The target was a bacterial dihydrodiol dehydrogenase.

Target sequence: MSDANDGIVRVGESFGIGNEFTGVRVRKVWTRQGERLELSVPRRGYRILLDAMQLEIVAAQEPEKFSELFARKLGSEDE

Starting nanobody, numbered sequentially along the chain: EVQLVESGGGLVQAGGSLRLSCVASGINIRNLYLAWYRQPPGNERDWVATIDIAEIDYADSVKGRFTVSRDNAKNTLYLQMNSLEPEDTATYYCWDFYNKIWGQGTLVTVSS

A model of the two together, with the target as the first chain:
């Protein structure tokens, strides 16, 4: 049984989704408080764990929302 | 208070080896998602390798030459660097994806 500082006790197999600009590593993780989807972008130092409620919110978005976020992020990062 | 402290850098001839250490305090690094990055003089910080509970991944430029490991008893992450090249000259940093903190870095200079 693993005892990671971030509460993760087990991880699934990872896979990648990428294009000519970026690559994202994806896997399911199990924490003491439930399941999460892990998204990470090692090249940028990014990592997030999303639970089912957060993923439902993501699934409810129109693609335009992410296009707007992407356009604002070109060349900059917010806190 | 969480801190990461890198050490082990220095001057080395091309083809040589060094082992870098990243000692953590205020957190337990066992199975934690951690990384090594490096910043060559006058350049942006580049990813070198990541380690977590299940996987270790390396940038293509260091595969086969660098090895990441951790010693949970010493709360320390290591980077073993072999077959060093002048292009490996950089300040090396460890990164904690969970707490979003950097160490202060350790300078590695590889001379030809």
């Amino acid at each position: 049984m693993s005892d990671a500082n971030d509460g993760i006790v087990r991880v699934g197999e990872s896979f990648g989704i990428g294009n000519e600009f970026t690559g994202v590593r994806v896997r399911k993780v199990w924490t003491r408080q439930g399941e999460r989807l892990e998204l990470s972008v090692p090249r940028r130092g990014y990592r997030i764990l999303l639970d089912a409620m957060q993923l439902e919110i993501v699934a409810a978005q129109e693609p335009e929302k992410f296009s707007e976020l992407f356009a604002r992020k070109l060349g900059s990062e917010d806190e | 208070e969480v801190q990461l402290v890198e050490s082990g850098g220095g001057l080395v001839q091309a083809g040589g080896s060094l082992r870098l250490s990243c000692v953590a305090s205020g957190i337990n690094i066992r199975n934690l998602y951690l990384a090594w990055y490096r910043q060559p003089p006058g350049n942006e910080r580049d990813w070198v390798a990541t380690i977590d509970i299940a996987e270790i991944d390396y940038a293509d430029s260091v595969k086969g030459r660098f090895t990441v490991s951790r010693d949970n008893a010493k709360n320390t992450l290591y980077l073993q660097m072999n077959s060093l090249e002048p292009e490996d000259t950089a300040t090396y940093y460890c990164w904690d994806f969970y707490n979003k903190i950097w160490g202060q870095g350790t300078l590695v200079t590889v001379s030809s």

All structures and effects on binding described here were computed, and none was tested experimentally.

## Candidate 1

Relative to the starting design, I53E was predicted to bind about equally well and was not kept. In CDR2, E53 retained isoleucine's packing against target V11 and added a salt bridge to target R27. Binder D57 lost its salt bridge to target R25, possibly offsetting the gain.

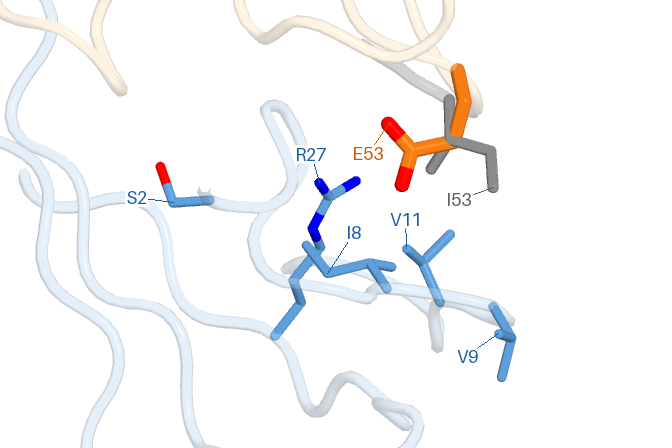
I53E near target V11 and R27, with the old side chain gray, the new one orange and target residues blue. Throughout, dashed lines are the polar contacts of just the one model drawn; some don't hold up in repeat predictions, and the text doesn't count them.

## Candidate 2

For A54G+Y98D, predicted affinity was lower than for the starting design, and no reliable pose emerged. A54 in CDR2 had only grazed target V11 and R27, while Y98 in CDR3 had rested against target D6. An aspartate could repel D6, although added flexibility from glycine may also have contributed.

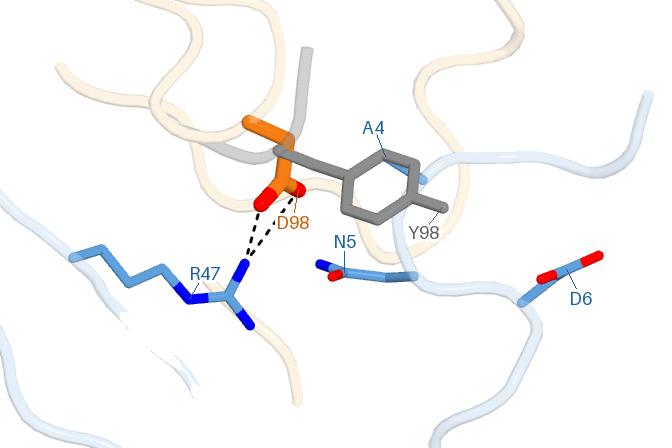
Y98D with target A4, N5, D6 and R47.

## Candidate 3

The G26S+Y98N variant was predicted to bind more strongly and became the best design so far. Where tyrosine had packed against target D6, the neutral, polar N98 hydrogen-bonded to D6 and the backbone of target A4. Position 26 in CDR1 made no stable contact before or after, making Y98N the likelier contributor, though it was not tried alone.

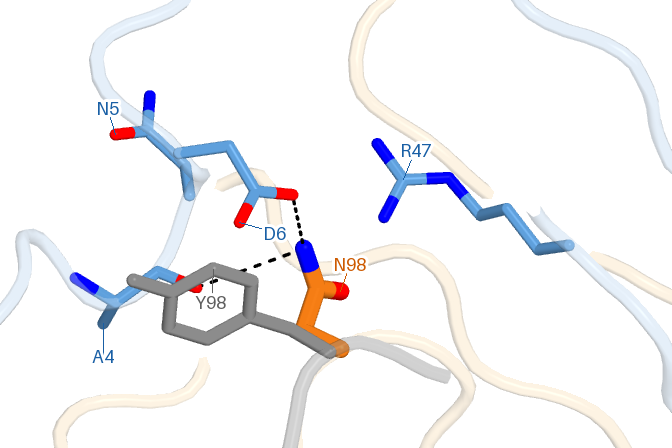
Y98N with target A4, N5, D6 and R47.

## Candidate 4

In the model, L32S+F97M greatly weakened the interface, leaving no dependable pose. L32 in CDR1 had packed against target A4 and N5, and F97 in CDR3 against target G45, Y46 and R47. A small polar serine and a flexible methionine may have covered these surfaces poorly, but their effects were not separated.

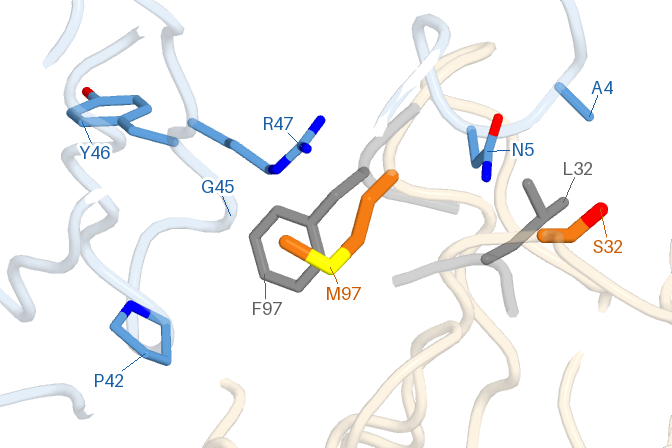
L32S+F97M with target A4, N5, G45, Y46 and R47.

## Candidate 5

T50F+I53W counted as a gain in predicted binding and was carried forward. In CDR2, T50 had scarcely reached target P42, whereas F50 packed against both P42 and target R25. W53 extended isoleucine's contact with target V11 to I8 and V9. Both rings plausibly buried more nonpolar surface. The hydrogen bond to the target A4 backbone also passed from binder N98 to N99.

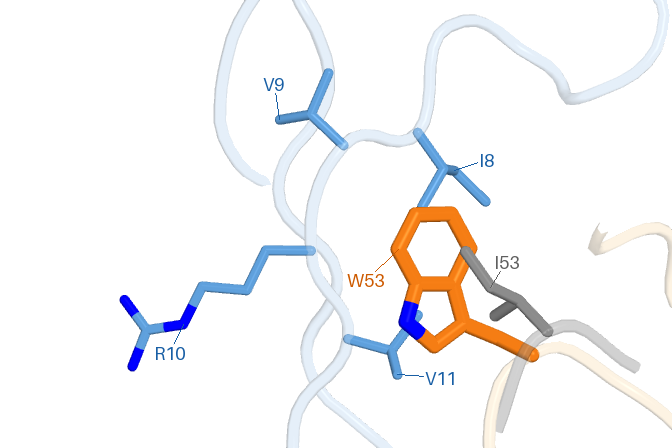
I53W with target I8, V9, R10 and V11.

## Candidate 6

With F50L+E55D in place, modeled binding was weaker than for the best design so far. L50 still touched target P42 but no longer packed against R25. In the same loop, D55 kept glutamate's salt bridge to target R25 but lost the hydrogen bond to target S14. Both replacements apparently lacked reach.

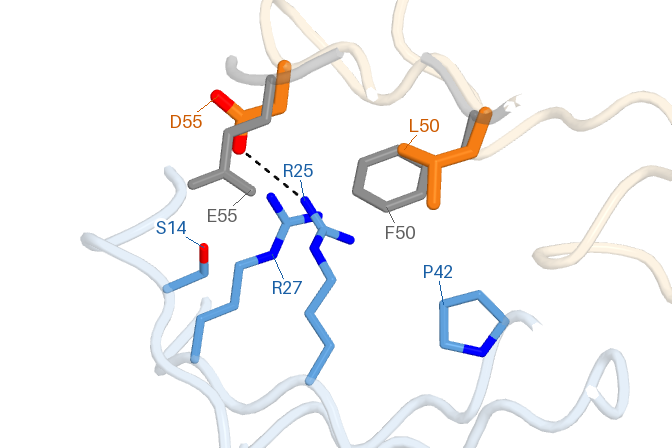
F50L+E55D with target S14, R25, R27 and P42.

## Candidate 7

Relative to the best design so far, L32Y+Y33F was predicted to bind far worse, and its placement was uncertain. Y33 in CDR1 had hydrogen-bonded to target R25 and S40 while packing against them, E38 and R47. Phenylalanine lacks the hydroxyl for such bonds, and the bulkier Y32 may also have crowded target A4 and N5.

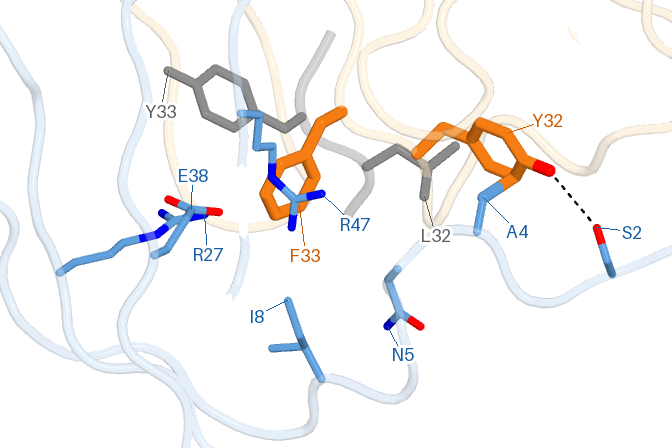
L32Y+Y33F with target A4, N5, E38 and R47.

## Candidate 8

For D52Y+F97L, computed affinity was far lower, with no trustworthy pose. D52 in CDR2 had formed salt bridges to target R25 and R27, despite lying near the like-charged target E38. Tyrosine removed that charge, while leucine removed the ring lying against target G45, Y46 and R47. This pair alone could not show which mattered.

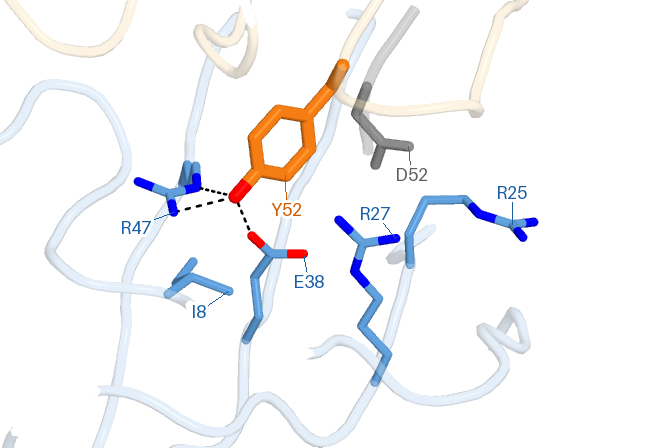
D52Y with target R25, R27, E38 and R47.

## Candidate 9

The N99I variant was expected to bind much less strongly. N99 in CDR3 had hydrogen-bonded to the target A4 backbone, whereas isoleucine made no lasting contact. Binder N98 also lost its bond to target D6, and binder Y33 and W53 lost packing against target E38 and V11, respectively. N99 may therefore have steadied the wider interface.

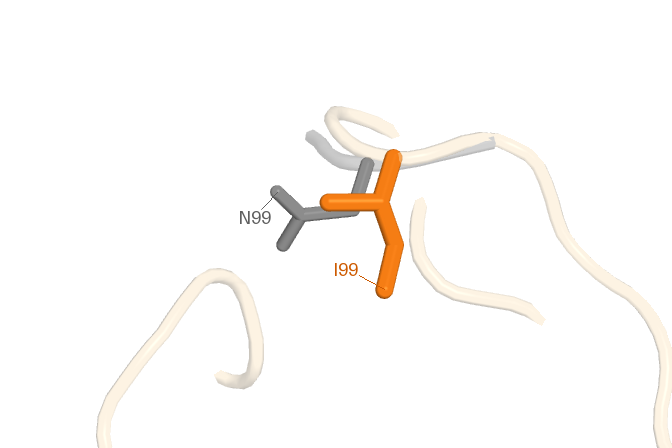
N99I, with the old binder laid onto the new pose and no target residue close enough to draw.

## Candidate 10

Modeling indicated that N98I severely weakened the interface, and it yielded no reliable pose. Isoleucine's side chain cannot reproduce asparagine's hydrogen bond to target D6, and a branched hydrocarbon was probably ill suited to that carboxylate.

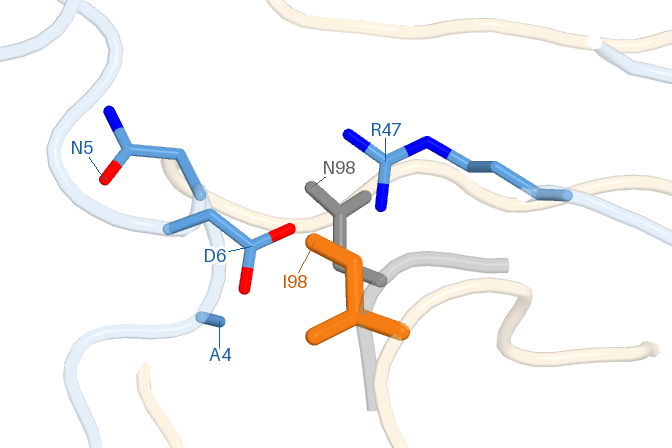
N98I with target A4, N5, D6 and R47.

## Candidate 11

N98E+N99M counted as a large loss in predicted binding, with the pose unresolved. It removed the amides that had bonded to target D6 and the A4 backbone. Glutamate may additionally have repelled D6, while methionine offered no comparable hydrogen-bonding group.

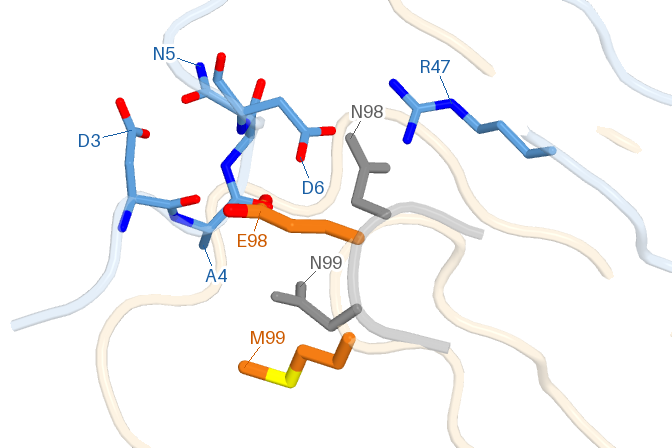
N98E+N99M laid onto the earlier design's pose, with target D3, A4, N5 and D6.

## Candidate 12

With W95N in place, predicted binding was far weaker than for the best design so far, and no credible pose remained. W95 in CDR3 had hydrogen-bonded to the backbone of target G45. Asparagine can also donate hydrogen bonds, but may have been too short, or too small to support the loop.

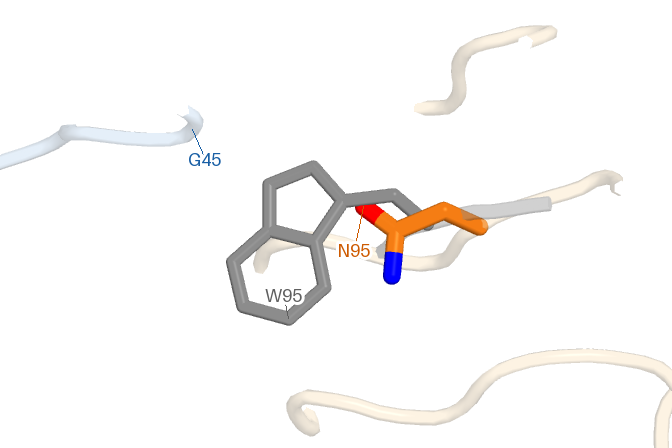
W95N with target G45.

## Candidate 13

Relative to the best design so far, F97P was expected to bind far worse and could not be placed reliably. Proline removed the aromatic face that had met target G45, Y46 and R47, and its constrained backbone may have distorted CDR3.

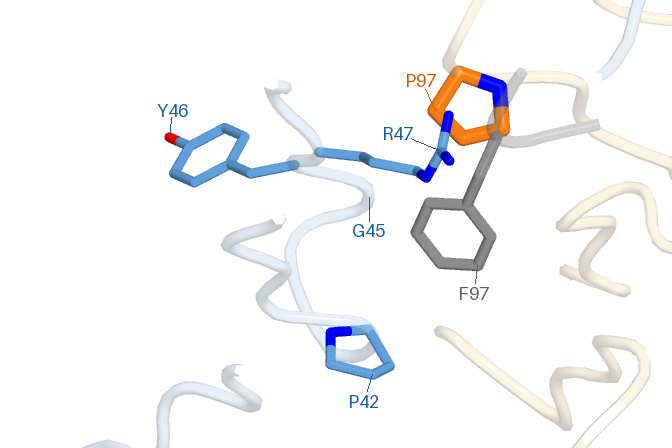
F97P with target P42, G45, Y46 and R47.

## Candidate 14

For D52Y alone, predicted affinity was higher, and the swap was retained. Y52 gave up aspartate's salt bridges but packed against target R27 and E38 and hydrogen-bonded to E38, plausibly replacing repulsion with attraction. Binder E55 gained a salt bridge to R27 and binder W53 reached target R10, although binder Y33 lost its bond to target R25. This implicated F97L in the loss seen with candidate 8.

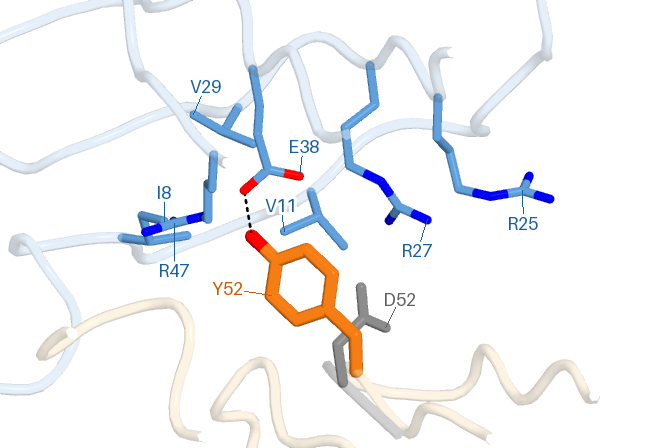
D52Y with target R25, R27, E38 and R47.

## Candidate 15

The Y52W+W53Y variant was predicted to bind much less strongly and gave no dependable pose. W52 lacked the tyrosine hydroxyl suited to target E38, and Y53 offered a smaller ring to target I8 through V11. Aromatic character alone seemed insufficient, though either swap could have been responsible.

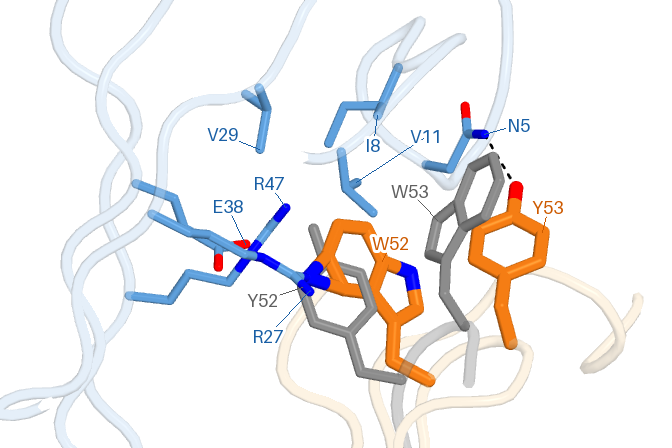
Y52W+W53Y with target I8, V11, R27 and E38.

## Candidate 16

In the model, L32T+N99Y weakened the interface. T32 packed against target A4, where leucine had met N5, and binder I27 lost its contact with A4. Y99 merely brushed target D3, forfeiting asparagine's packing and backbone hydrogen bond at A4. A new hydrogen bond from binder Y52 to target R47 apparently did not compensate.

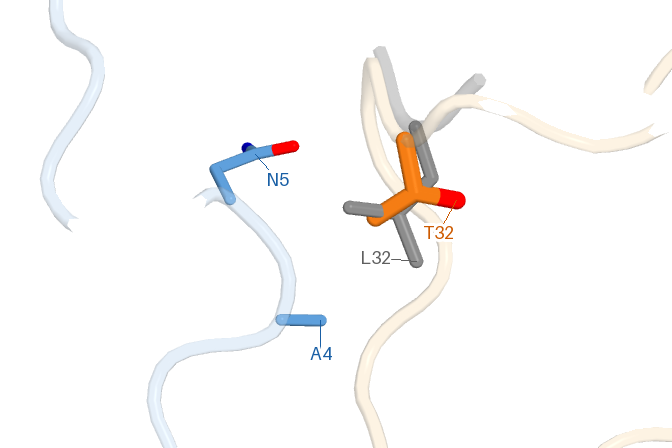
L32T with target A4 and N5.

## Resulting design

Candidate 14, carrying G26S+T50F+D52Y+I53W+Y98N, was the best overall. It was predicted to bind far better than the starting design, with moderate confidence in its modeled interface.

Final sequence: EVQLVESGGGLVQAGGSLRLSCVASSINIRNLYLAWYRQPPGNERDWVAFIYWAEIDYADSVKGRFTVSRDNAKNTLYLQMNSLEPEDTATYYCWDFNNKIWGQGTLVTVSS

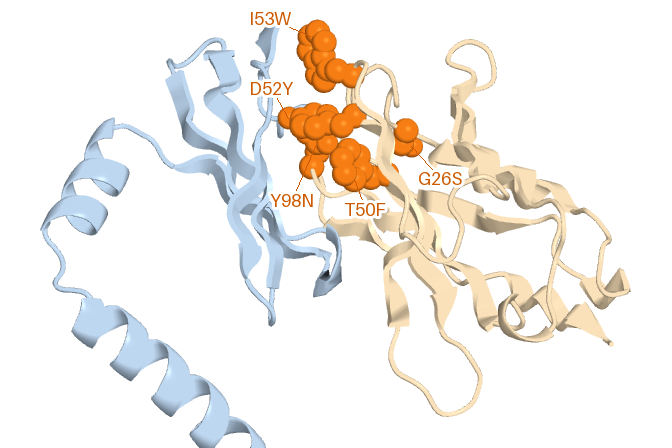
The final complex, with the target pale blue, the binder pale orange and side chains differing from the start as orange spheres.

## What the predictions favored

The predictions favored aromatic side chains in CDR2: F50 against target R25 and P42, Y52 against target R27 and E38, and W53 along target I8 through V11. Beside them, binder E55 and D57 supplied negative charge to target R25, with E55 also reaching R27 and S14. In CDR1, L32 met target N5 and Y33 bonded to target S40. Evidence for positions 32, 33, 50 and 55, and for tryptophan at 53, came only from paired swaps.

In CDR3, the models favored large rings at W95 and F97 for target G45 through R47, and small neutral amides at N98 and N99 for target D6 and A4. Changes to avoid included shrinking those rings, replacing either amide with a hydrophobic side chain and, less certainly, placing an acid at binder position 98 beside target D6.